Fitting a minibinder to a plant dehydrogenase-like domain

The chemical problem at this site was to cover a broad, greasy surface while accommodating the charges scattered around it. The target, a 3-hydroxyisobutyrate dehydrogenase-like NAD-binding domain-containing protein from Mesangiospermae, presented phenylalanines, methionines and prolines bordered by basic and acidic side chains. Every structure and outcome here reflects a computed view of the interface, and none was measured at the bench.

Target sequence: IISSAFRGHKSVDCNNASVTFFFCCSMMNAFSEGLCLADKSGLSPQTLLDVLDLGAIANPMFKMKGPSMLQGSYNPAFPLKHQQKDMRLALSLGDENAVSMPVAAASNEAFKKARSLGLGDLDFSVVHEVLKGTGGSG

Starting binder, 93 residues: SMERLLRRLFQAARYAARDEDALREALRVLEMLGRAARRMSVQEVEEVMQLANRIAQEFIAEDADDPDAYLSEDDYMTLVPSLQLYLLYQQQQ

This is the structural model for those sequences.
């Protein structure tokens, strides 16, 4: 991926990156929904982070983002507006190739909402704030 | 320092598509960053990526005024998440 980003045509590299990175958007949306559900149903969100870290779906992105998200801290490592652009390009590729992507489509709506609220320059994990306000609309 | 390495990376990346020496430099700096990441917590990788985002914004602004620039804003914002994935992978090793 990194080597390809340095070597290929810019438009082709953007499409390949979109296919690679849209998982982060959908994963973050599901993660945010999980944190919101835990909070509203009486499970400590910190306990959810700990349980996830012990299991088969543990990953460094949840470990990295989770604590800051619980503190409401969204200093940008990767701005939400750029993650939303990657999702838009991935969905366009889905349209072109007849690939159904309902999870990505729903996730992109939350990211678009975050942008409309002026949150696009914050870290892409700020989608959590949208989901807290919408009750996890997904 | 991380800042110096990140600036070297983006400087090399600026020209890597058409300059083989710049490509080799970018790959060498990536390896150095990867070795450093193996000794980091995930929180330290996050701090590095926050710094990388700030530096990328500076390069984007500089290149906006350069008619010879090879990279667009989108190119830099492809490199940033690619770097994040790479450093997190290295951190797990």
């Amino acid at each position: 991926i990194i080597s390809s980003a340095f070597r290929g045509h810019k438009s082709v590299d953007c499409n390949n990156a979109s296919v690679t990175f849209f998982f982060c958007c959908s994963m973050m949306n599901a993660f945010s929904e999980g944190l919101c559900l835990a909070d509203k149903s009486g499970l400590s969100p910190q306990t959810l982070l700990d349980v996830l870290d012990l299991g088969a779906i543990a990953n460094p992105m949840f470990k990295m983002k989770g604590p800051s998200m619980l503190q409401g801290s969204y200093n940008p490592a990767f701005p939400l507006k750029h993650q939303q652009k990657d999702m838009r390009l991935a969905l366009s590729l889905g349209d072109e190739n007849a690939v159904s992507m309902p999870v990505a489509a729903a996730s992109n709506e939350a990211f678009k909402k975050a942008r409309s609220l002026g949150l696009g320059d914050l870290d892409f994990s700020v989608v959590h704030e949208v989901l807290k306000g919408t009750g996890g609309s997904g | 320092s991380m800042e110096r390495l990140l600036r070297r990376l983006f400087q090399a990346a600026r020209y890597a598509a058409r300059d083989e020496d710049a490509l080799r430099e970018a790959l060498r700096v990536l390896e150095m960053l990867g070795r450093a990441a193996r000794r980091m917590s995930v929180q330290e990788v996050e701090e590095v990526m926050q710094l990388a985002n700030r530096i990328a914004q500076e390069f984007i602004a500089e290149d906006a005024d350069d008619p010879d620039a090879y990279l667009s804003e989108d190119d830099y914002m492809t490199l940033v998440p690619s770097l994040q994935l790479y450093l997190l992978y290295q951190q797990q090793q």

Initially, binder helices 1 and 2 gathered around target F6, helix 3 ran past target M64 and A77, and helix 4 covered target F21 and F78. Each candidate was made from, and compared with, the best design so far, called the parent sequence.

1. With A17E, L71V and E73K, predicted affinity decreased. Binder loop residue 17 traded a glancing contact with target F6 for one with K10, while the shorter V71 lost its own light touch on that lysine. In helix 4, K73 only grazed target H82, where glutamate had packed. Charge reversal may have hurt, but its effect was not isolated.

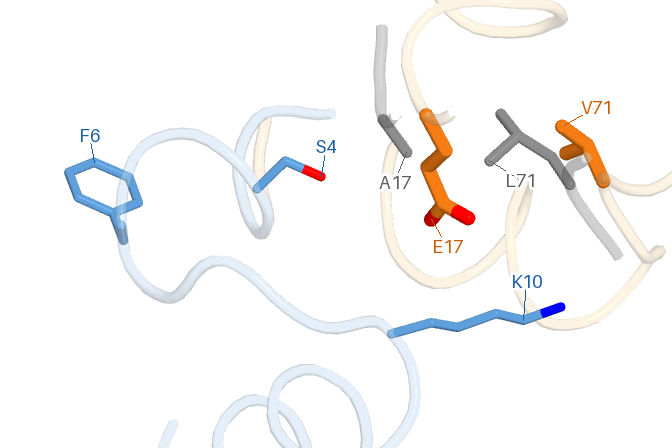
A17E and L71V near target S4, F6 and K10, with old side chains gray, new ones orange and target residues blue. Here and below, any dashes link polar atoms that lie close in one sampled model; the text counts only contacts that most of the models share.

2. E73Q alone was predicted to make the binder less potent than the parent sequence. Glutamine still rested against target H82, though binder A16 lost its packing with target F6. Since glutamine keeps roughly the shape of glutamate, this result and the previous one suggested that the negative charge was useful here.

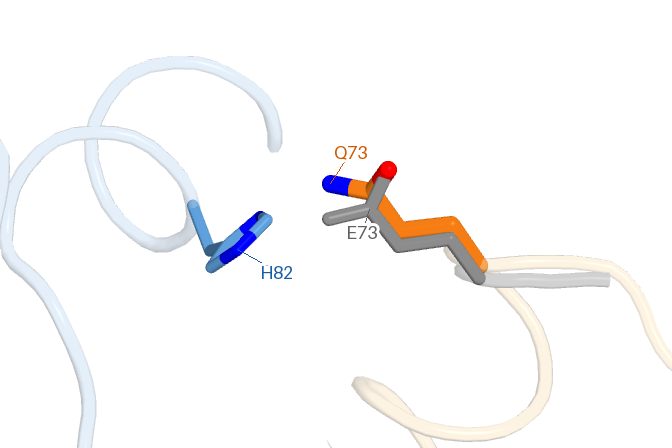
E73Q beside target H82.

3. The modelled interface with A16H, A17I and L79I was about as good as before, so the parent sequence stayed. Binder H16 hydrogen-bonded to the backbone of target F6, and I17 used its own backbone to bond to target R7. Losses may have offset these gains: binder I79 kept target F6 but gave up A5, and binder L27 came away from F6.

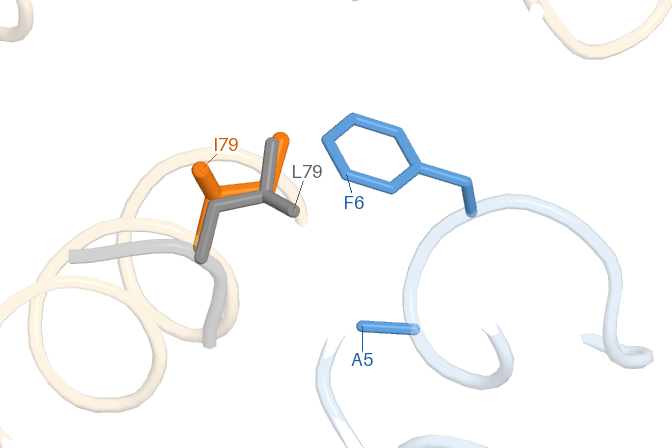
L79I beside target A5 and F6.

4. The candidate carrying E46R, S72D and T78N was predicted to engage the target far more weakly. It could not be placed reliably, so its contacts were unknown. Binder S72 and T78 had only skimmed the target, whereas E46 had formed a salt bridge with target K65. Arginine facing that lysine was a plausible, unisolated cause.

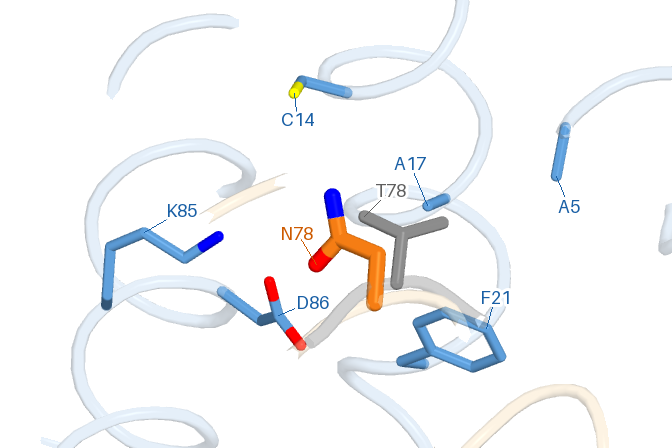
T78N laid onto the earlier design's pose, near target A5, A17, F21, K85 and D86.

5. P81F made the binder bind better in the prediction, and this became the parent sequence. In helix 4, proline had contacted target F21 and F78; phenylalanine kept both and reached C24 and F124 too. Binder M77, T78 and L88 gained packing with target P79, F21 and M61, respectively. The larger side chain probably filled a hydrophobic recess, and replacing proline may also have steadied the helix.

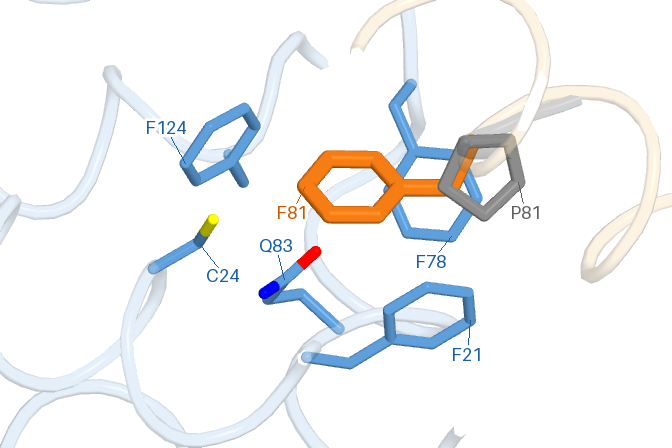
P81F among target F21, C24, F78, Q83 and F124.

6. A16G, V80L and L88F together were expected to impair binding severely. Binder G16 lost the contact with target F6, L80 settled against target F78, and F88 kept target P60 and M64 but lost M61. Binder F81 also slipped off target F124, so the extra bulk may have shifted helix 4.

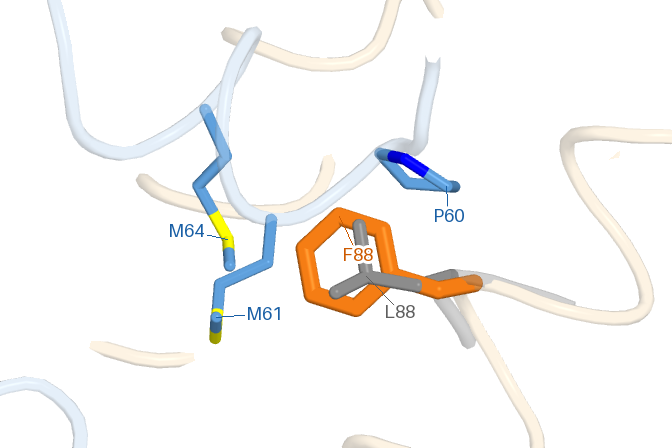
L88F beside target P60, M61 and M64.

7. After D75E, predicted affinity held, and the mutation was not kept. Binder D75 had no persistent partner in this parent sequence, while glutamate, one carbon longer, formed a salt bridge with target K10. Such pairs can add little when water competes for both charges.

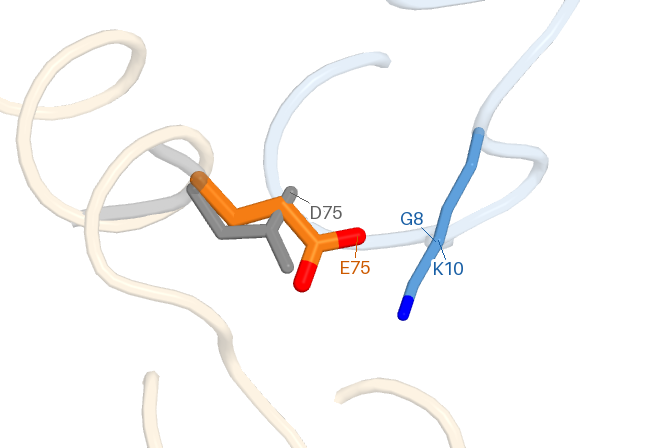
D75E near target G8 and K10.

8. Y70W, L83M and Q92E left the binder about equally potent in the model. Binder residue 70 went from brushing target G8 to brushing R7, residue 83 still had no lasting target contact, and residue 92 stayed against target P60. None gained a substantial interaction, and the parent sequence was retained.

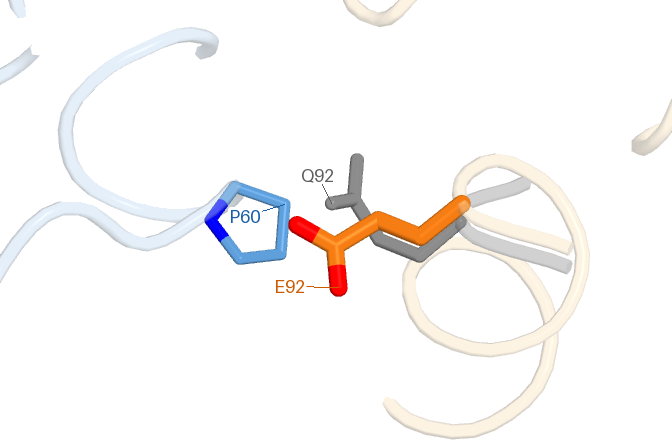
Q92E beside target P60.

9. With V42M, E73Q and L88F, the computed interface was far worse. Binder M42 kept target K63 and M64, Q73 kept target H82, and F88 added target K65 to the leucine's contacts. Elsewhere, packing by binder A16, M77 and Q84 was reduced. E73Q had already hurt alone and L88F had appeared in another large drop, making both suspects.

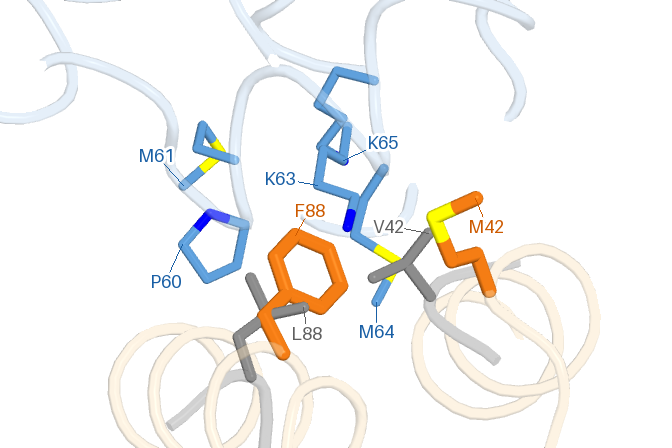
L88F and V42M around target P60, M61, K63, M64 and K65.

10. The T78D, F81K and L85H candidate was predicted to engage the target about as strongly as the parent sequence, which stayed. Binder D78 exchanged packing on target A5 and F21 for a salt bridge with K85, close to the target's like-charged D86. Binder K81 lost target F124 but lay along F21, C24 and F78 and hydrogen-bonded to Q83, while binder H85 kept target F21. Lysine's long hydrocarbon stem apparently did part of the ring's job.

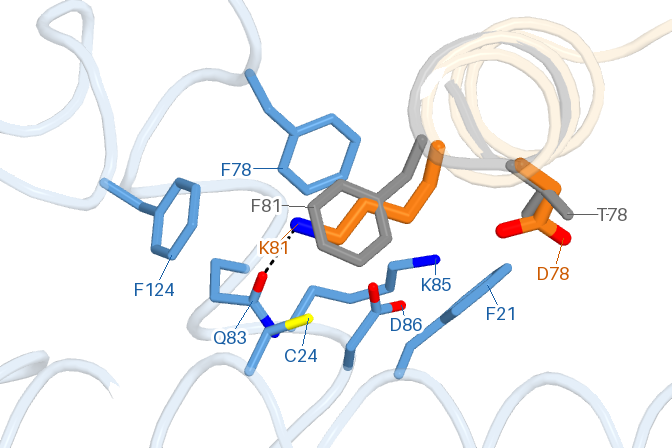
F81K and T78D among target F21, C24, F78, Q83, K85, D86 and F124.

11. L27E, D75E and Q84M made for better predicted binding, and all three entered the parent sequence. In helix 2, E27 traded packing on target F6 for a salt bridge with R7. In helix 4, M84 kept target M61 and M64 and added A77, a nonpolar patch that should suit methionine better than an amide. Binder M49 also reached A77. Binder E75 only grazed target K10 and had been neutral alone, so the gain probably came from one or both of the other mutations.

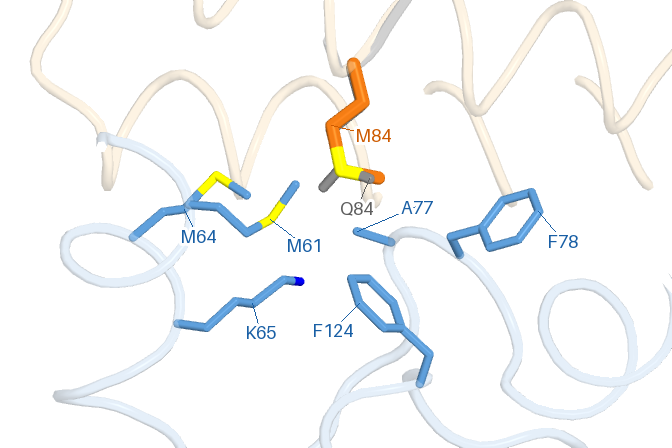
Q84M among target M61, M64, K65, A77, F78 and F124.

12. T78D, F81M and M84F probably made no difference to modelled binding and were not kept. Binder M81 lost target C24 and F124, while F84 added target F78. Binder D78 formed a salt bridge with target K85 as binder D74 lost its own, so contacts seemed mainly to have been redistributed.

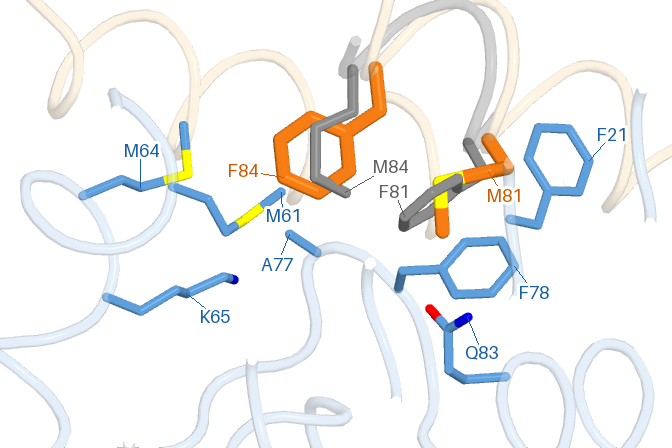
M84F and F81M near target F21, M61, M64, A77 and F78.

13. With V42M alone, computed affinity held and the parent sequence stood. The longer helix 3 side chain added target P60 to K63 and M64, but binder Q43 lost its hydrogen bond to the K63 backbone. Although the background differed, this made V42M a less likely cause of the drop in candidate 9.

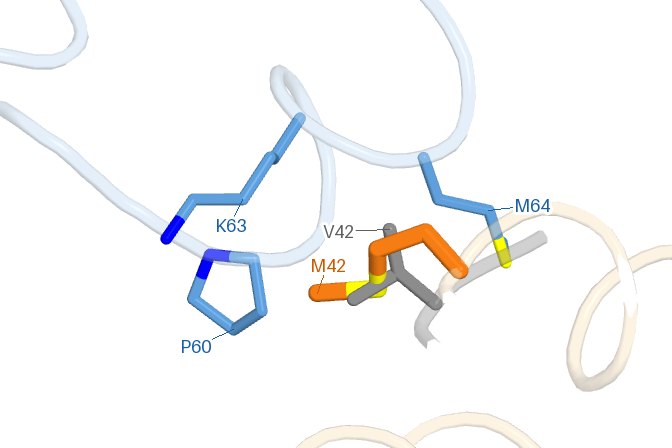
V42M beside target P60, K63 and M64.

14. E46Y, T78F and S82M were predicted to render the binder less potent. Binder Y46 lay against target M64, K65 and A77 but could not retain the salt bridge. Binder residue 78 moved from target F21 to A5 and A17, M82 packed against target I2, and binder F81 lost target F124. The new packing apparently did not repay those losses.

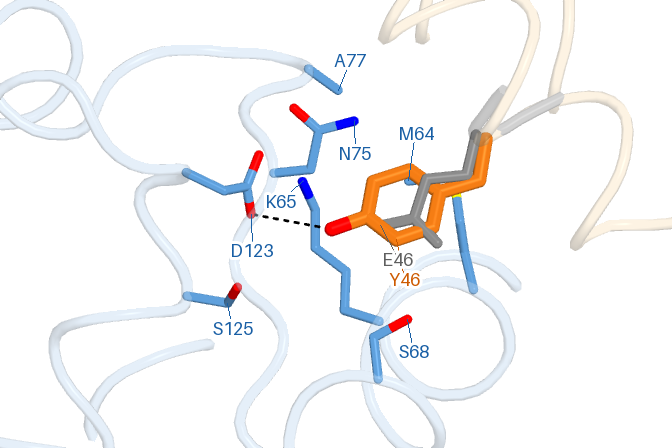
E46Y near target M64, K65, A77 and D123.

15. The predicted interface with V45I, F81M and Y86R roughly equalled that of the parent sequence, which was retained. Binder I45 still only skimmed target M64, M81 again held F21 and F78 without C24 or F124, and R86 loosened the tyrosine's contact with target I2. Position 81 thus seemed not to need an aromatic ring, though the contacts did not explain why these losses cost so little.

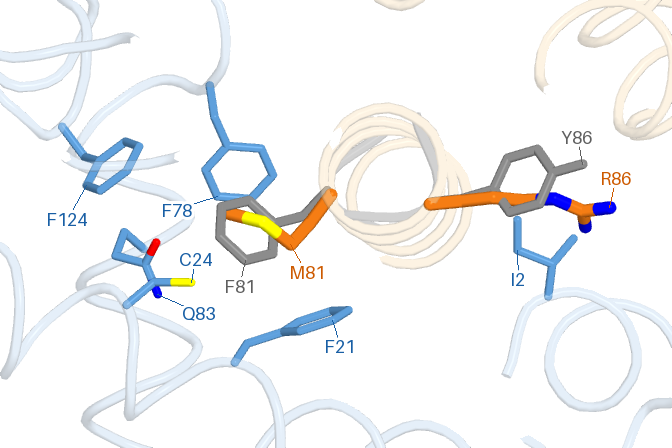
F81M and Y86R near target I2, F21, C24, F78 and F124.

16. The M77W candidate was expected to engage the target about as strongly as the parent sequence and was not adopted. In helix 4, tryptophan kept target F78 and H82, added P79 and hydrogen-bonded to H82. Binder E73 lost its packing on that histidine, perhaps cancelling the benefit.

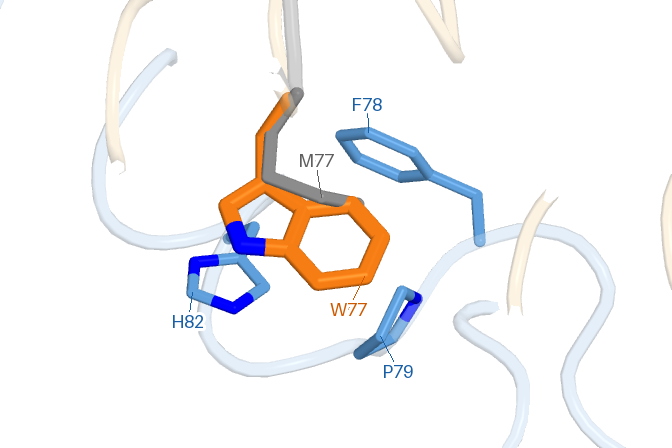
M77W beside target F78, P79 and H82.

17. M49R made predicted binding far worse, leaving no trustworthy model of the complex. In helix 3, methionine had rested on target A77, in a loop flanked by P76 and F78. The likely problem was forcing a bulky, strongly hydrated charge against that nonpolar stretch.

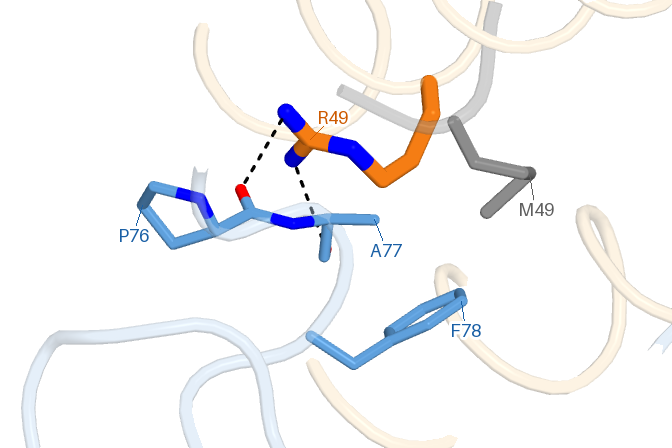
M49R near target P76, A77 and F78.

18. N53Q, V80M and L83M were predicted to impair binding greatly. Binder residue 53 moved its hydrogen bond from the backbone of target P76 to that of A77, M80 stayed on target F78, and M83 found no steady partner. Binder M49, M77 and T78 lost packing with target A77, F78 and F21, respectively. L83M had been tolerated in candidate 8, so crowding at position 53 or 80 seemed the likelier cause.

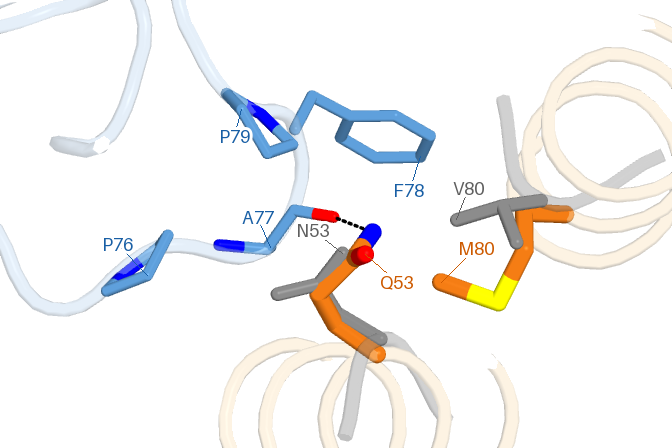
N53Q and V80M along target P76, A77, F78 and P79.

The best design overall was candidate 11, carrying L27E, D75E, P81F and Q84M. Its predicted binding was far better than that of the starting design, and its interface was modelled with confidence.

Final sequence: SMERLLRRLFQAARYAARDEDALREAERVLEMLGRAARRMSVQEVEEVMQLANRIAQEFIAEDADDPDAYLSEDEYMTLVFSLMLYLLYQQQQ

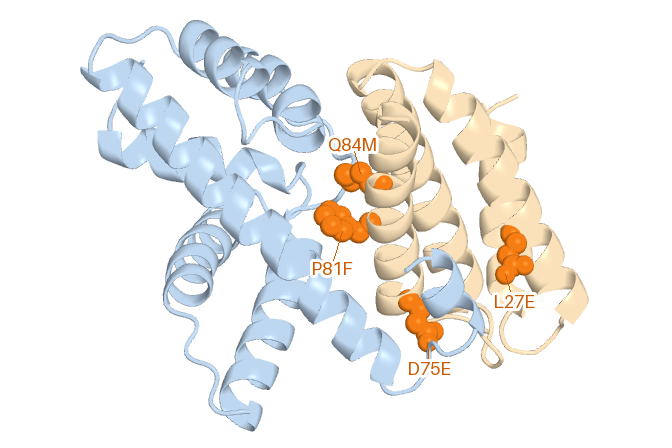
The final complex, with the target pale blue, the binder pale orange and side chains that differ from the start as orange spheres.

For this target, the predictions favored a largely hydrophobic helix 4. The one isolated gain came from phenylalanine at binder position 81, against target F21, C24, F78 and F124, although methionine and lysine were tolerated there alongside other mutations. A nonpolar residue at 84, facing target M61, M64 and A77, was favored jointly with glutamate at 27, facing target R7. Binder A13, L23, A26, L30 and L79 supplied a nonpolar cover for target F6.

The predictions also favored keeping binder M49 against target A77 and an acid at 73 beside target H82. Less directly, they supported an acid at 46 opposite target K65, and N53 on the target's loop backbone. The mutations to avoid were arginine at 49, loss of either acid, and probably extra bulk at 80 or 88, which was only tried in combinations. Added contacts alone, as at binder positions 42, 75 and 77, were not enough to improve predicted binding.